# Nanobody mutations at a modelled interface with YbaQ

## The starting design

The target was the putative HTH-type transcriptional regulator YbaQ, and the binder was a 119-residue nanobody. All structures and binding outcomes here came from computational prediction, not from measurement.

Target sequence: MLMHNPPHPGEVLRELCLEPLGLTVTAAAEALGVSRKTLSAVLNGKAGISPEMAIRLSIAFDTSAESWMNQQSQYELWHAEQHRNELNVKKLVAA

Starting design: QVQLVESGGGLVQAGGSLRLSCAASGSIGTQILTGWYRQAPGKQRELVATIYDFIFTAYADSVKGRFTISRDNAKNTVYLQMNSLKPEDTAVYYCRHLGEEGEQFSLYWGQGTQVTVSS

Co-folded model of the target and the binder:
Amino acid sequence: MLMHNPPHPGEVLRELCLEPLGLTVTAAAEALGVSRKTLSAVLNGKAGISPEMAIRLSIAFDTSAESWMNQQSQYELWHAEQHRNELNVKKLVAA
Amino acid sequence: QVQLVESGGGLVQAGGSLRLSCAASGSIGTQILTGWYRQAPGKQRELVATIYDFIFTAYADSVKGRFTISRDNAKNTVYLQMNSLKPEDTAVYYCRHLGEEGEQFSLYWGQGTQVTVSS
């Protein structure tokens, strides 16, 4: 795990992109070519970053699409790891 | 491993001034957003000021006109000049960095510096 308890990518989007530029959710959604509802779901942690959304964000804010996908993966992996013992998985590969 | 180190905190009387510094100990990436946050005992951490890409600044309403955030690129250091300090400014002040290096976001917090404003 590269990061302990990473923030949801929506929090990164709000903090790195919207707030510094003074963008409203409405203005950002328009620039990204998505509905306000779609963007709000991401910002509030109700939806993740799709590959298409990662590309839209990379174009709009001059970030890499990979950073968005990596942030999403780190967030989801960290939260899934908290339930590791509930997965009931047998080890099949010898050390 | 980048480490953010805050300094410049201390005890000051109301009406006084302090200058906080946040120095990075390594590469901090591009599209650099640096912010100062504060947390008083028993309260939530709150945003005080941000500086994005060396130009764009924003401030909490409670500090507007009294605090100034700035960046010295040569020293890789961000400053928070705090003037006309009030007892309600008493808190631990944290530096936060958010940027991008390679194909990953870089997210760091400093360990904090205490500011105490006596009445």
């Amino acid at each position: 795990m590269l990061m302990h308890n990473p923030p949801h990518p929506g929090e990164v989007l709000r903090e790195l992109c919207l707030e510094p530029l003074g963008l409203t959710v409405t203005a950002a959604a328009e620039a990204l070519g998505v509905s306000r509802k779609t963007l709000s779901a991401v910002l509030n942690g109700k939806a993740g970053i799709s590959p298409e959304m990662a590309i839209r964000l990379s174009i709009a804010f001059d970030t890499s699409a990979e950073s968005w996908m990596n942030q999403q993966s780190q967030y989801e992996l960290w939260h899934a790891e908290q339930h590791r013992n509930e997965l009931n998985v047998k080890k099949l590969v010898a050390a | 491993q980048v480490q953010l180190v805050e300094s410049g905190g201390g005890l000051v009387q109301a009406g006084g001034s302090l200058r906080l510094s946040c120095a990075a100990s390594g590469s901090i990436g591009t599209q650099i957003l640096t912010g100062w946050y504060r947390q008083a005992p028993g309260k939530q951490r709150e945003l005080v000021a941000t500086i994005y890409d060396f130009i764009f600044t924003a401030y909490a309403d409670s500090v507007k006109g009294r605090f100034t955030i700035s960046r010295d690129n040569a020293k890789n250091t961000v400053y928070l000049q705090m003037n006309s300090l009030k007892p309600e400014d008493t808190a631990v002040y944290y530096c936060r960095h958010l940027g991008e290096e390679g194909e990953q976001f870089s997210l760091y917090w400093g360990q904090g510096t205490q500011v105490t404003v006596s009445s």

Residues are numbered sequentially along each chain, not by an antibody scheme.

The nanobody initially sat across two helical stretches of the target. On one, binder L33, Y52 and L98 covered the region around target L16 and P20, while binder Y37 hydrogen bonded to target E15 and binder R96 formed a salt bridge with it. On the other, CDR3 residues E100, E103 and Q104 made polar contacts between target S64 and N70. Binder F105 lay between the stretches, against target V12, L16, S67, W68 and Q71, and binder L107 reached target M3 and P7.

Each trial mutated the working design, meaning the best one found up to that point.

## CDR2 and the flanks of CDR3

In trial 1, the Y52A+R96P variant was expected to bind more weakly than the working design. Binder Y52 in CDR2 had rested on target P20, and R96 in CDR3 had paired with target E15. The variant could not be placed reliably on the target. It lacked both an aromatic ring and a positive charge, and proline may have strained the backbone, but these effects could not be separated.

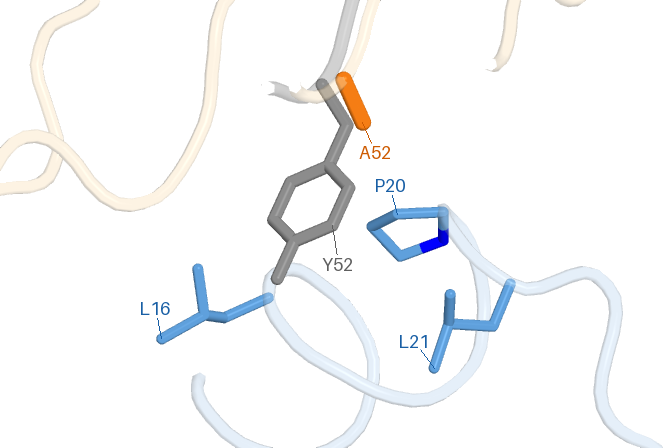
Y52A laid onto the earlier pose near target L16, P20 and L21, with the old side chain gray, the new one orange and target residues blue. Throughout, dashed lines are the polar contacts of just the one model drawn; the discussion ignores those that don't recur across predictions.

In trial 2, the predicted change in binding for Y52Q+F105I was a large decrease. Both mutations removed binder rings, one from target P20 and the other from the patch around target V12 and W68. No dependable binding mode emerged. Polar glutamine and smaller, branched isoleucine may have covered these surfaces poorly, though neither was tried alone.

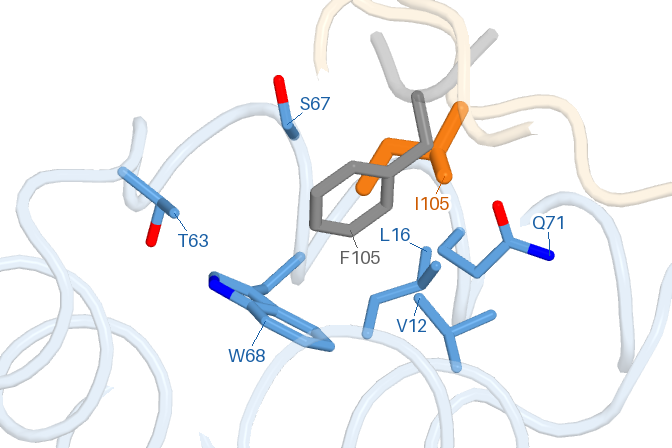
F105I with target V12, L16, T63, S67, W68 and Q71.

In trial 3, S106G was predicted to be a stronger binder than the working design, and it was carried forward. Neither serine nor glycine at this CDR3 position kept a consistent contact with the target. Elsewhere, binder I32 gained contact with target T63 and binder E100 with target S64, while binder F105 lost Q71. Glycine permits backbone angles that other residues disfavor, so it may have let the loop settle differently.

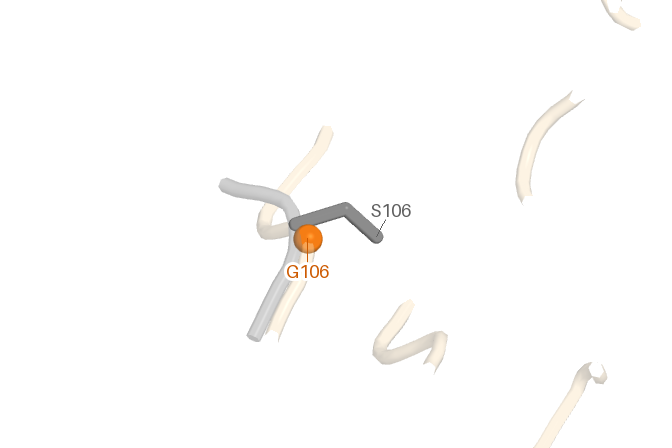
S106G, with no target residue near enough to be drawn.

## Opposite target E15 and L16

In trial 4, L98N came out far behind the working design in predicted binding. Binder L98 in CDR3 had lain against target L16, and the asparagine variant had no trustworthy placement. The likely cost was replacing a leucine-to-leucine contact with an amide, which needs hydrogen-bond partners that a hydrocarbon surface cannot supply.

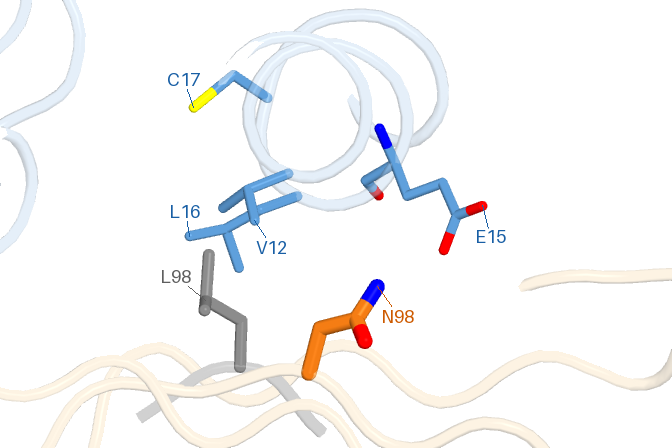
L98N with target V12, E15, L16 and C17.

In trial 5, R96V was computed to bind far worse than the working design. Binder R96 had been serving two purposes, pairing its charged tip with target E15 and also touching target L16. The model could not settle the variant on the target. Valine is nonpolar but short and uncharged, so loss of the salt bridge and of reach were plausible causes.

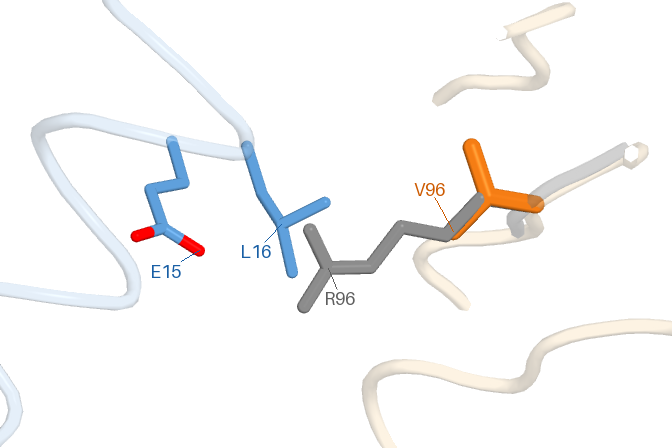
R96V laid onto the earlier pose beside target E15 and L16.

In trial 6, R96D was, by prediction, a much weaker binder than the working design. Its position on the target was again unresolved. Aspartate removed the same arginine contacts and would have brought a negative charge toward target E15. Since neutral valine had also fared badly, repulsion was not needed to explain the result; the absence of arginine was common to every variant at this position.

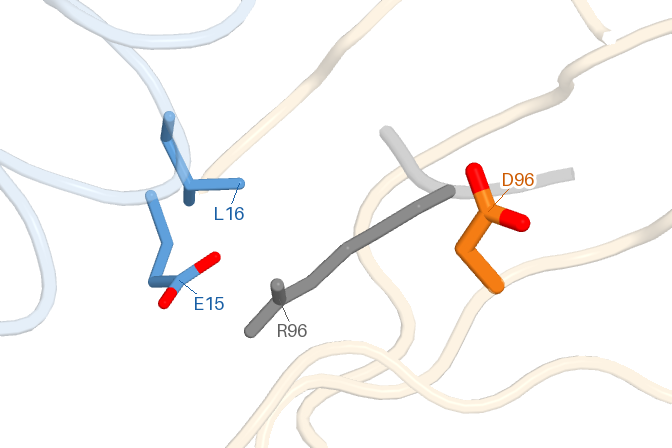
R96D beside target E15 and L16.

## The S64 loop and the nonpolar surface

In trial 7, the E100D variant was expected to bind more weakly than the working design. Binder E100 had hydrogen bonded to target S64, including its backbone, and to S67, while lying against T63, S64 and S67. Aspartate kept the hydrogen bonds but lost the packing. The binder shifted, separating its L47 from target P20 and its E103 from target E66. A side chain one carbon shorter apparently could hold the same partners only at the expense of fit.

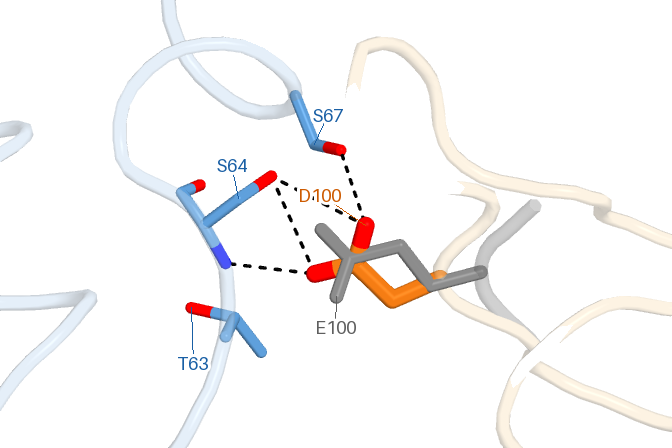
E100D with target T63, S64 and S67.

In trial 8, the predicted change for T50L+F105G was a decrease in binding. Binder T50 in CDR2 had touched target P20 and hydrogen bonded to its backbone, while binder F105 had contacted target V12, T63, S67 and W68. The variant adopted a different pose, in which L50 only grazed target T63 and G105 made no lasting contact. Losing the hydroxyl, the ring or both could have caused this rearrangement.

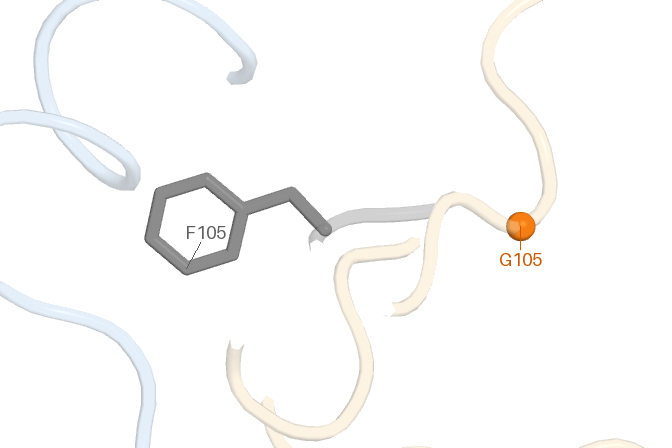
F105G, with the old binder laid onto the new pose and no target residue near enough to be drawn.

In trial 9, L33D was predicted to be a far weaker binder than the working design. Binder L33 in CDR1 had sat against target P20 and L21, and the variant yielded no credible complex. Burying a carboxylate against these nonpolar side chains would strip away its water without offering a compensating partner, which probably accounted for the loss.

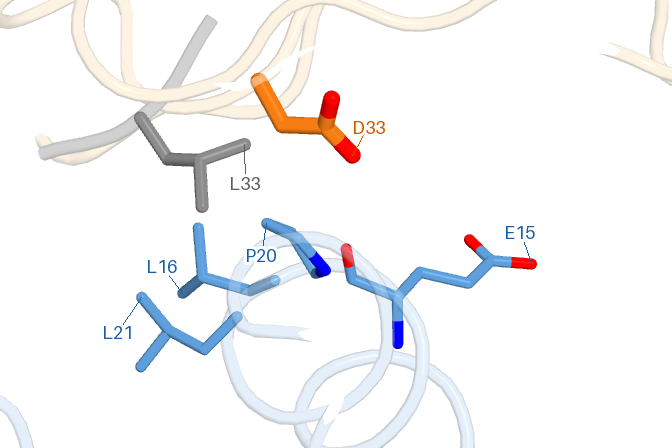
L33D with target E15, L16, P20 and L21.

In trial 10, F105W fell far behind the working design in modelled binding. The binder's phenylalanine had fitted against target V12, T63, S67 and W68, whereas the tryptophan variant could not be positioned with confidence. The side chain remained aromatic, so the size or shape of the larger indole ring was the likelier difficulty.

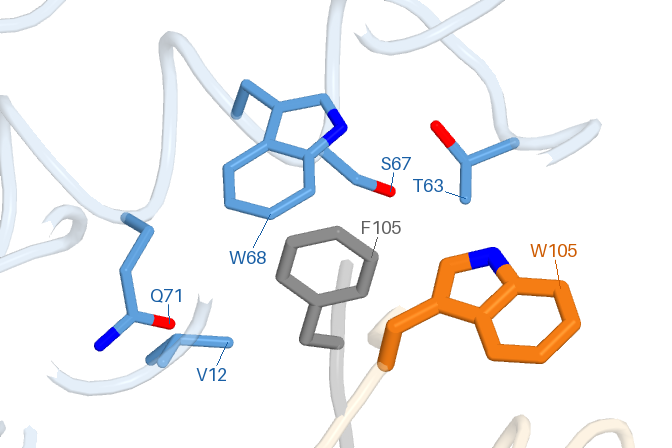
F105W laid onto the earlier pose among target V12, T63, S67, W68 and Q71.

## Around the E66–Q71 helix and its neighbors

In trial 11, A58N+E103Y was computed to bind better than the working design, and both mutations were retained. Binder A58 in CDR2 had only brushed target P20, whereas N58 hydrogen bonded to its backbone. Binder E103 in CDR3 had held a negative charge near target E66. Y103 removed that charge, kept the E66 contact and the bond from its own backbone to target N70, and added packing with target S64 and a backbone bond to S67. Binder L47 lost contact with target P20. Either the new CDR2 bond or relief of repulsion could have helped, and the trial did not distinguish them.

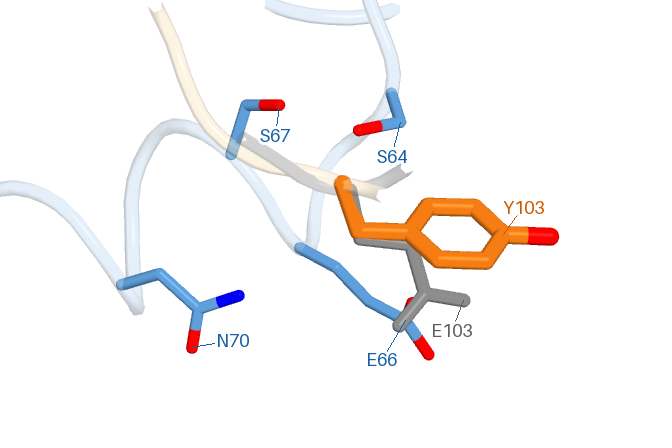
E103Y with target S64, E66, S67 and N70.

In trial 12, F105W, now made in the updated working design, was again the weaker binder by prediction. This time the complex was resolved. Tryptophan kept the contacts with target V12, S67, W68 and Q71 but lost T63. Binder L33 gained target L16 and binder N58 gained packing with P20, but binder E100 lost its packing with T63 and S64 and its bond to the S64 backbone. The larger ring seemed to be accommodated at the expense of the neighboring polar contacts.

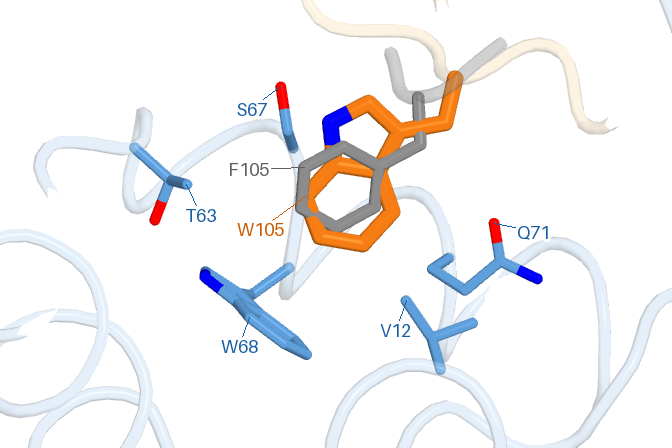
F105W with target V12, T63, S67, W68 and Q71.

In trial 13, the I32V variant was expected to bind less well than the working design. Binder I32 in CDR1 had made only marginal contact with target T63, and the smaller valine actually lay more fully against it. The contacts therefore did not explain the outcome.

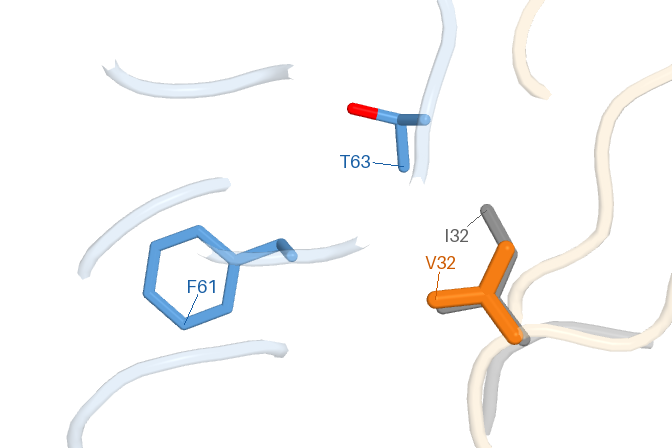
I32V with target F61 and T63.

In trial 14, the predicted change for Y103S+F105I was a large drop in binding. Binder Y103 had lain against target S64 and E66, and binder F105 against the patch around target V12 and W68. With both rings gone, no reliable pose was found. F105I had now appeared in two strongly disfavored variants, but always with another mutation, so its share remained uncertain.

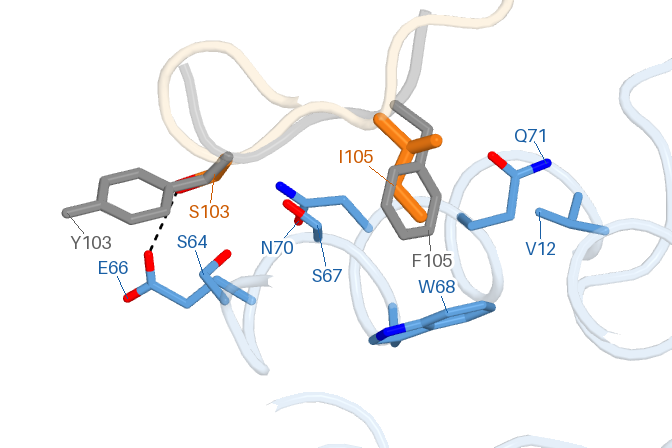
F105I and Y103S with target V12, S64, E66, S67, W68, N70 and Q71.

## The D62–S67 segment and the N-terminal loop

In trial 15, E100S was predicted to be a much weaker binder than the working design. Of the binder glutamate's contacts with target T63, S64 and S67, serine kept only a hydrogen bond to S67. The backbones of binder Y103 and Q104 also lost their bonds to target S67, although binder L107 gained target L16. Together with E100D, this suggested that glutamate's length and carboxylate both helped hold CDR3 in place.

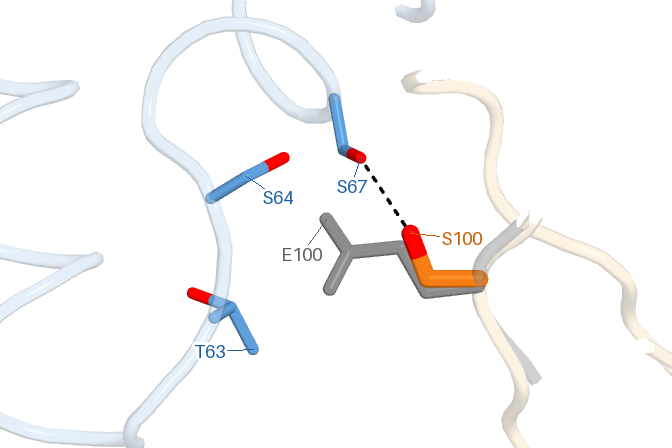
E100S with target T63, S64 and S67.

In trial 16, L107N came out behind the working design in computed binding. Binder L107 in CDR3 had touched M3 and P7 in the target's N-terminal loop, while asparagine made no persistent contact. Binder N58 gained packing with target P20, and binder E100 lost packing with target S64. The polar amide was probably a poor match for methionine and proline.

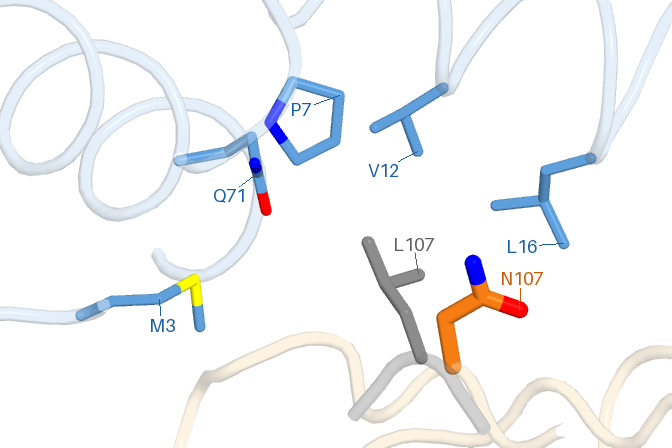
L107N with target M3, P7, V12, L16 and Q71.

In trial 17, D53S was computed to bind better than the working design and was kept. Binder D53 in CDR2 had placed its negative charge near target D62. Serine made only slight contact with D62, and binder L33 gained contact with target L16. The benefit probably came from removing repulsion, since serine formed no new bond to the target.

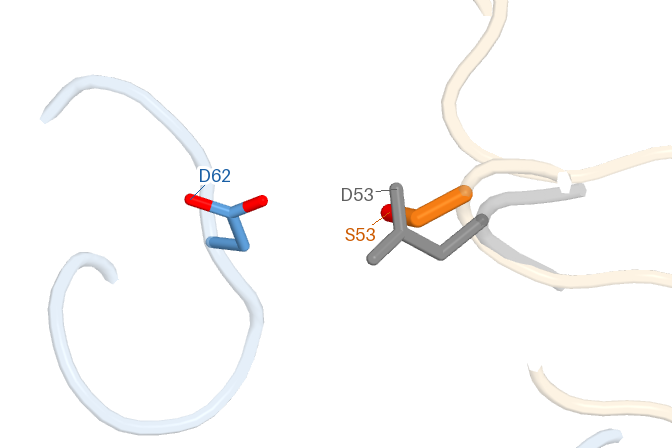
D53S beside target D62.

## The final design and the target's preferences

The best design overall carried D53S+A58N+E103Y+S106G. It was predicted to bind far better than the starting design, with moderate confidence in the modelled interface.

Final design: QVQLVESGGGLVQAGGSLRLSCAASGSIGTQILTGWYRQAPGKQRELVATIYSFIFTNYADSVKGRFTISRDNAKNTVYLQMNSLKPEDTAVYYCRHLGEEGYQFGLYWGQGTQVTVSS

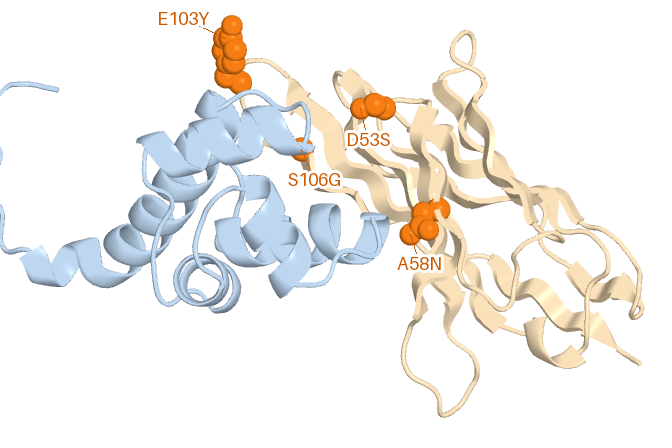
The final complex, with the target pale blue, the binder pale orange and the side chains that differ from the start as orange spheres.

The predictions favored nonpolar binder side chains over the target's nonpolar surface: L33 and L98 over L16 and P20, L107 near P7, and F105 against V12, W68 and their neighbors. Phenylalanine was preferred to tryptophan at 105 in both backgrounds. Binder Y52 ended up against target L21 and F61, although its importance was never isolated.

Among polar contacts, the predictions favored arginine at binder position 96 to pair with target E15, and glutamate at 100 to reach target S64 and S67. Binder T50 and N58 bonded to the backbone of target P20, and the backbones of binder Y103 and Q104 to target S67. The evidence for N58 and Y103 was joint. Glycine at 106 and isoleucine at 32 were preferred for reasons the contacts left unclear.

The modelled results argued against shortening binder R96 or E100, placing polar groups at 33, 98 or 107, and setting acidic side chains beside target D62 or, less certainly, E66.